Target, a phage minor head protein from Escherichia coli: ANGDAPGVVEQNIVNRMDVSRSYARSIAQTEITNTLREANRREVKEAQVTLGMDTIMLWQSALMKTTRVTHAARHGKYYTPEEIDEFYSEGANRRNCHCAQIPALVMDGKPVILEKTQERLDKQREAWQDTAHK

Starting design, a 76-residue minibinder: SIEETRRKLRATFKEFILRFADIVVIYAEGGEDYEEGLDKDIIELRNLAIRAYELAKSIGDKEAAENLKRLVKRLQ

Predicted structure:
């Protein structure tokens, strides 16, 4: 300690414990998210095909500081597998892309998704766009 | 009936897809703060997958059952 009083030292210890709990929670959430993304790429997609359910892909961008503007703009929007393949065939779009495509059902020619889910995606995209242009 | 069970299977998997997307959005990297109940949400997702698996087995749809079994294992 830098000559701090005993109470200040105790508070620093508590703050470090709080950071450790936050870090552990972040790691667990990351691991679960990765598991869900892996399931999406394989098991979920396979089940959709086998069950004969029409789908379209909902784009979920990683929305990191390094996310490209053109990738972030797709967040919360819908694309066919063919449109996704075309996007990734252009330039370096496939390189280091951390985006995911989440299946959404198509009923009567339209995507079916929970309103709260769509609202969250739209808000996430707008928030990123507001900060990324600073 | 087989028709009724297949309708239940599709309805169950529809619910799975809707909740799967919501959970991924809530808990993704760079997304919203951690929410209490993530463990409960994953358990409910897995239970939907198990139910769909059982429905597929009951009508003899081996391909669907096999795919759904792998999904259940992924979510463990």

The binder's first helix lies across a largely nonpolar site, running from target L51 and M53, over a strand bearing I102 to L105, to the loop and helix spanning V112 to L121. Its third helix faces target E43 and E46. All structures and effects on binding described here are computed, not measured in a laboratory.

Problem: Binder V24 rests against target L36 and I102. Would the V24Q variant be predicted to bind more weakly than the starting design, or more strongly?

Solution: More weakly, and the model cannot place it with confidence. Glutamine may give up valine's nonpolar fit without enough in return. The starting design remains the running best.

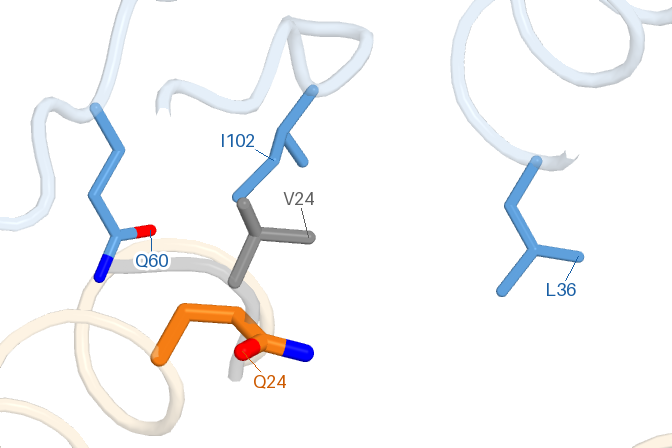
V24Q near target L36, Q60 and I102, with the old side chain gray, the new one orange and target residues blue. In every panel, a dashed line is a polar contact in that particular model; a bond that most other predictions lack is treated as absent in the text.

Problem: Binder L75, in the third helix, only grazes target L36. True or false: L75I is predicted to bind less tightly than the running best.

Solution: False; predicted binding is roughly equal. Isoleucine also just brushes L36, so this edge position probably contributes little. Leucine stays.

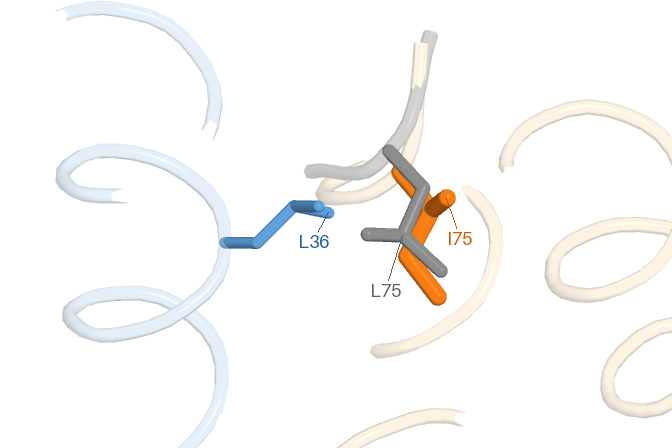
L75I beside target L36.

Problem: Binder F13 nestles among target A47, Q48, L51 and M53. Is predicted binding worse or better with F13L?

Solution: Far worse, with no reliable placement of the binder. Leucine is nonpolar too, but probably cannot fill the space the ring occupies. F13 stays.

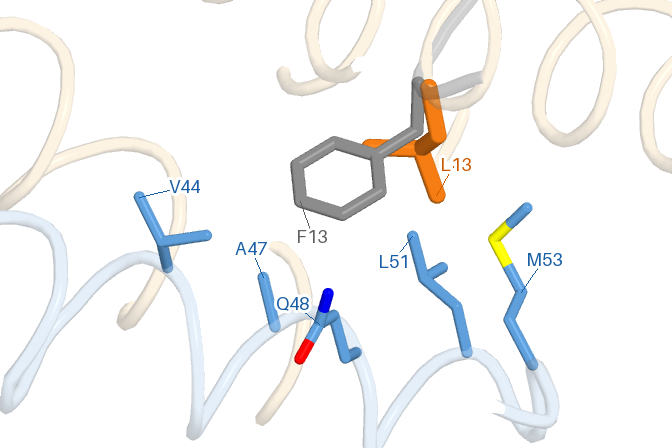
F13L laid onto the earlier design's pose, with target V44, A47, Q48, L51 and M53.

Problem: Binder L9, one turn earlier, leans on target L51. Does the L9F variant retain less predicted affinity than the running best?

Solution: Yes, far less, and its position on the target becomes uncertain. A rigid ring may be too bulky here, so L9 stays.

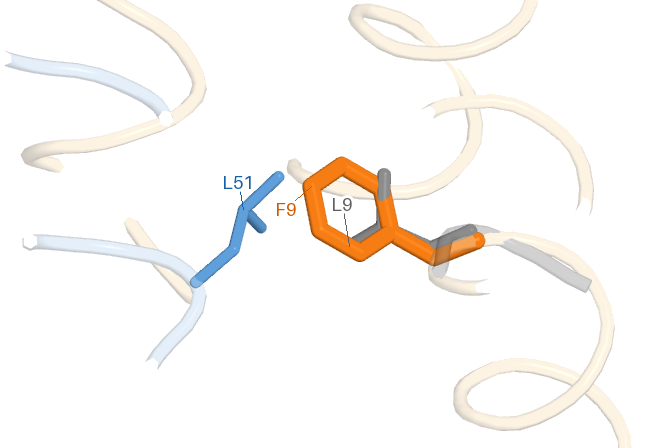
L9F laid onto the earlier design's pose, with target L51.

Problem: Binder I26 lies against target R120. If I26L went into the binder, would the modelled complex be more or less stable?

Solution: About equally stable. Leucine hardly reaches R120, while binder R10 and E29 gain hydrogen bonds to the target G52 backbone and Q124. These changes may offset each other, and the replacement is not kept.

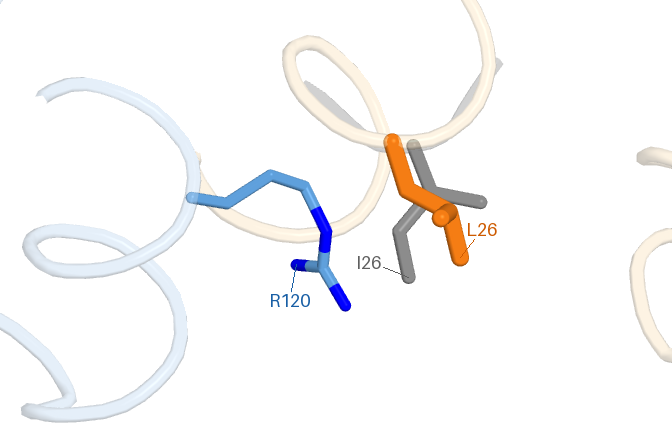
I26L beside target R120.

Problem: Binder L18 sits against target V112, I113 and L114. If the binder carried L18A, would its predicted binding get stronger?

Solution: No, it would weaken, and no dependable arrangement emerges. Alanine is probably too short to cover this nonpolar loop. L18 stays.

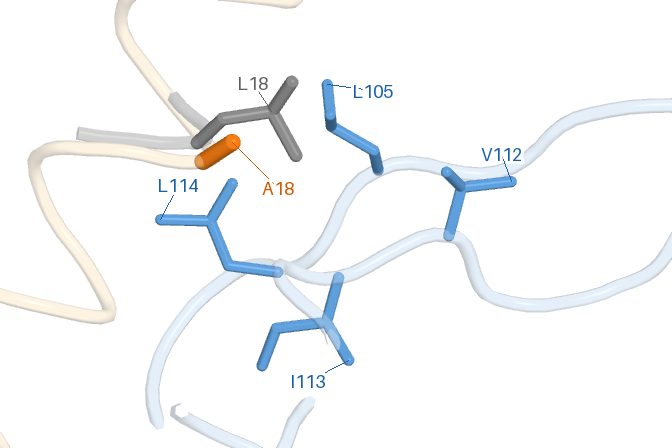
L18A with target L105, V112, I113 and L114.

Problem: Binder A21 makes only glancing contact with target I102 and T117. Would A21Q be expected to bind more weakly than the running best, or more strongly?

Solution: More strongly, most likely. Glutamine reaches the backbone of target P103 and forms a hydrogen bond, which may outweigh small contact losses at binder D22 and Y27. This variant becomes the running best.

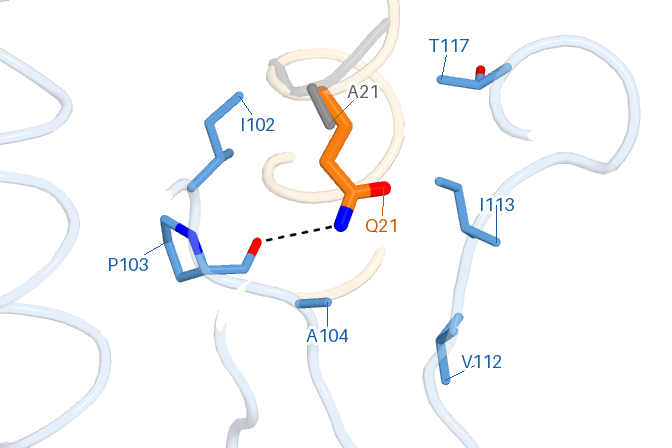
A21Q with target I102, P103, A104, V112, I113 and T117.

Problem: Binder E35, in a loop, skims target R25, while N67, in the third helix, hydrogen-bonds to target T50 and the E46 backbone. True or false: E35Y/N67V is predicted to bind less tightly than the running best.

Solution: False; it is predicted to bind more tightly. Y35 lies against target P6, G7, R25 and Q29, hydrogen-bonding to E10 and the backbone of P6 and G7. V67 trades polar bonds for nonpolar contact with target E46 and A47. Either replacement could account for the gain, and both are carried forward.

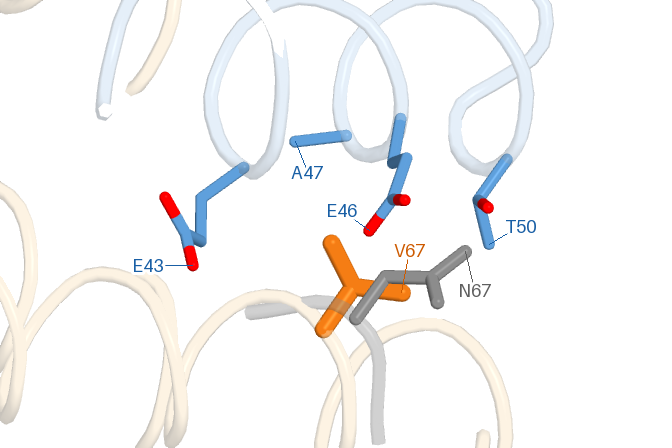
N67V with target E43, E46, A47 and T50.

Problem: Binder F20 presses against target L36, N40 and I102. Is predicted binding worse or better with F20Y?

Solution: Worse. Tyrosine keeps L36 and I102 and reaches target P103, but loses N40. Its hydroxyl makes no hydrogen bond to the target and may be costly to bury. F20 stays.

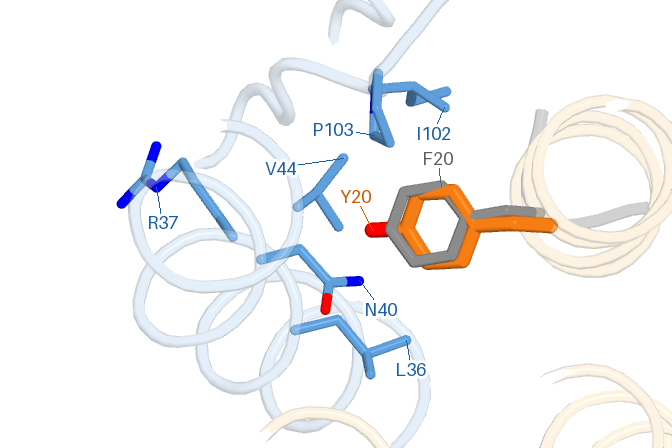
F20Y with target L36, R37, N40, V44, I102 and P103.

Problem: Binder L38, in the second helix, touches target P6 and I32. Does L38Y retain less predicted affinity than the running best?

Solution: No, it holds more. Yet tyrosine has no lasting contact with the target, and the only addition is binder I17 meeting target A104. The contacts do not really explain the gain. This variant becomes the running best.

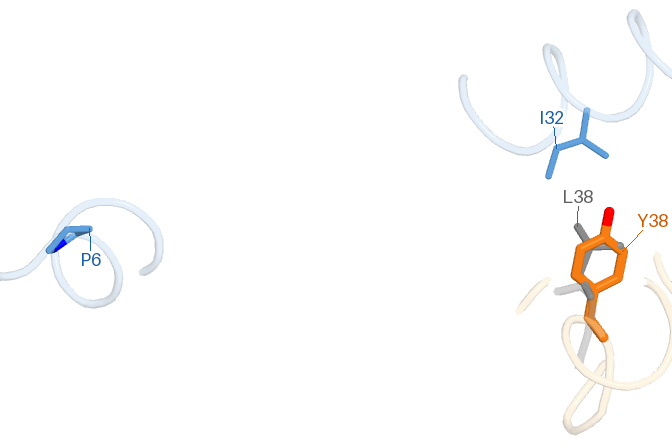
L38Y with target P6 and I32.

Problem: In the running best, binder V24 now contacts only target I102. If V24Q went into this design, would the modelled complex be more or less stable?

Solution: Less stable. Q24 keeps I102 and its backbone hydrogen-bonds to target Q60, but binder I17 loses target P103 and A104, and Q21 loses I102. The neutral amide seems to gain too little to repay that loosening, and it is dropped.

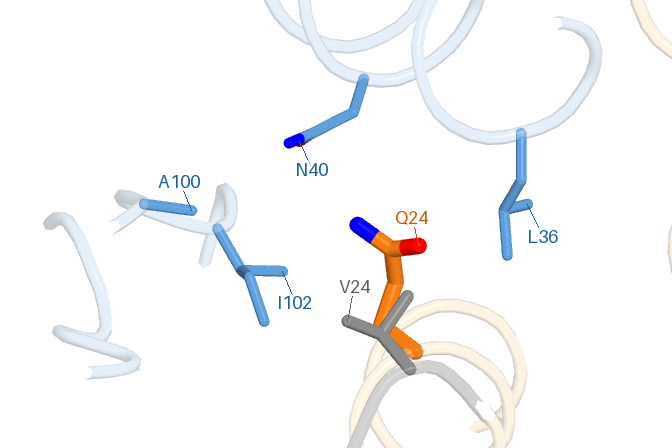
V24Q with target L36, N40, A100 and I102.

Problem: Binder F20 currently touches target L36, N40, I102 and P103. If the binder carried F20I, would its predicted binding get stronger?

Solution: No, it would weaken greatly. Isoleucine holds on to L36 alone, and new contacts at binder F13 and Y38 do not compensate. Together with F20Y, this suggests a need for a broad, wholly nonpolar ring. F20 stays.

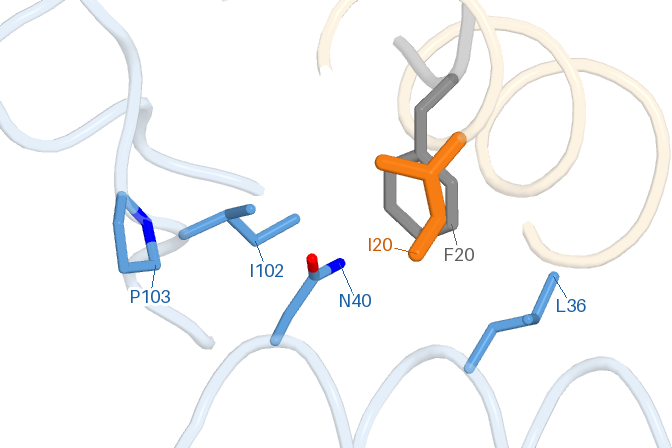
F20I with target L36, N40, I102 and P103.

Problem: Binder Y27 brushes target A28 and I32, while D61, in a loop, has no consistent target partner. Would Y27L/D61T be expected to bind more weakly than the running best, or more strongly?

Solution: More weakly, most likely. L27 makes no persistent contact, while T61 meets target T50. These small changes leave the loss unexplained, and neither replacement can be singled out. Both are dropped.

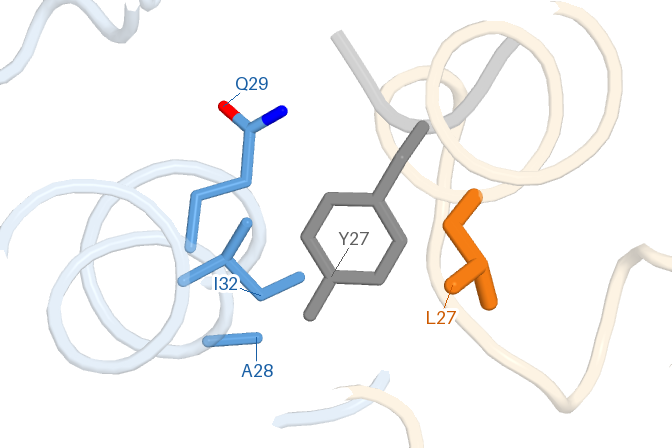
Y27L with target A28, Q29 and I32.

Problem: Binder V24 still rests on target I102. True or false: V24E is predicted to bind less tightly than the running best.

Solution: False; predicted binding is tighter. Glutamate keeps I102, forms salt bridges with target R37 and R41, and hydrogen-bonds to R37 through its backbone. Binder F20 trades target L36 and P103 for R41, and Y27 settles against R37. Glutamine is nearly the same size, so the negative charge probably makes the difference. This variant becomes the running best.

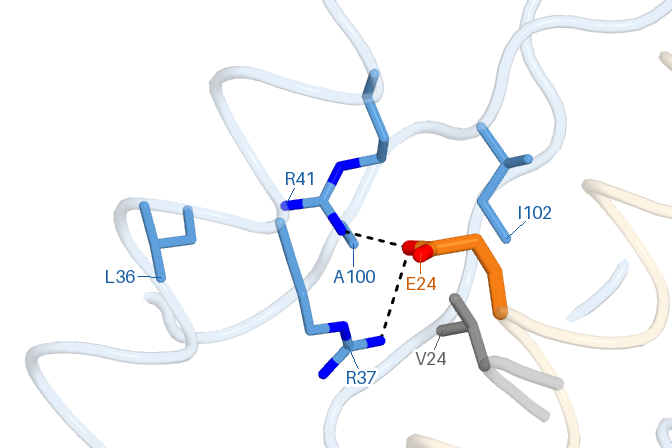
V24E with target L36, R37, R41, A100 and I102.

Problem: Binder K14 lies along target L105 and M107. Is predicted binding worse or better with K14Q?

Solution: Neither; it is essentially unchanged. Glutamine keeps L105 and exchanges M107 for target M53. The carbon portion of the side chain probably matters more than its charge. K14 stays.

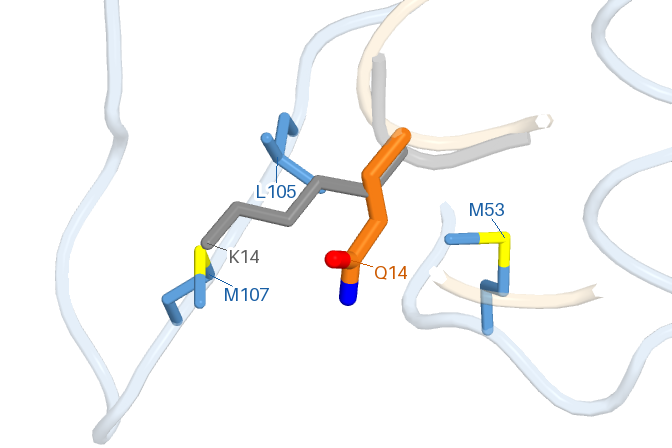
K14Q with target M53, L105 and M107.

Problem: Binder D22 forms a salt bridge with target K116 and a hydrogen bond to T117. Does D22L retain less predicted affinity than the running best?

Solution: No, it retains about the same. Leucine lies against target L114, K116 and T117, so nonpolar contact may make up for the lost polar bonds. D22 stays.

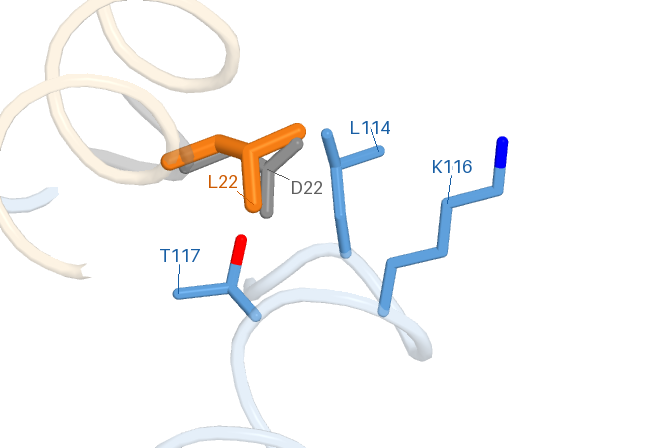
D22L with target L114, K116 and T117.

Problem: Binder E24 pairs with target R37 and R41 and touches I102. If E24I went into the binder, would the modelled complex be more or less stable?

Solution: Much less stable. Isoleucine contacts target L36 and I102, as valine originally did, but the salt bridges vanish. Binder F20 also loses R41 and Y27 loses R37, suggesting that the acid holds this whole region in place. E24 stays.

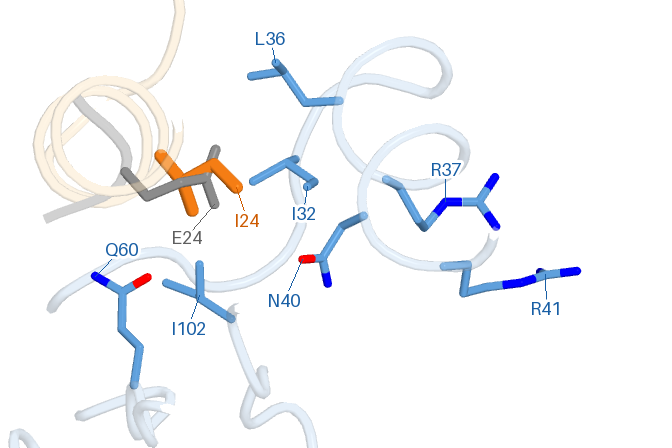
E24I with target I32, L36, R37, N40, R41, Q60 and I102.

The best design overall carries A21Q/V24E/E35Y/L38Y/N67V. It has a confidently modelled interface and is predicted to bind far better than the starting design.

Final design: SIEETRRKLRATFKEFILRFQDIEVIYAEGGEDYYEGYDKDIIELRNLAIRAYELAKSIGDKEAAEVLKRLVKRLQ

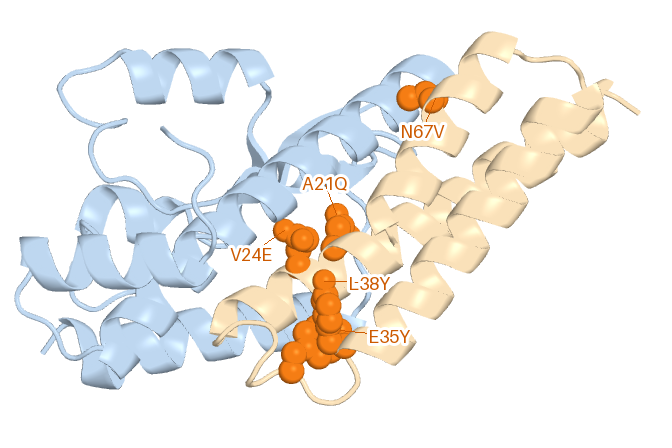
The final complex, with the target pale blue, the binder pale orange and side chains that differ from the start as orange spheres.

The predictions favor a first helix with closely fitted nonpolar side chains: leucine at binder position 9 against target L51, phenylalanine at 13 among A47 to M53, leucine at 18 on the V112 to L114 loop, and phenylalanine at 20 between the N40 helix and I102. They also favor glutamate at binder position 24, facing target R37 and R41. On the binder's third helix, V67 lies against target A47 and T50, and R70 pairs with target E43 and E46.

Binder Q21, Y38 and the Y35/V67 pair each improve predicted binding when introduced, though Q21, Y35 and Y38 hold no steady target contacts in the final model. Binder positions 14, 22, 26 and 75 tolerate the alternatives tried. The predictions argue against smaller side chains at 13, 18 or 20, a ring at 9, a hydroxyl at 20, and an uncharged residue in place of the acid at 24.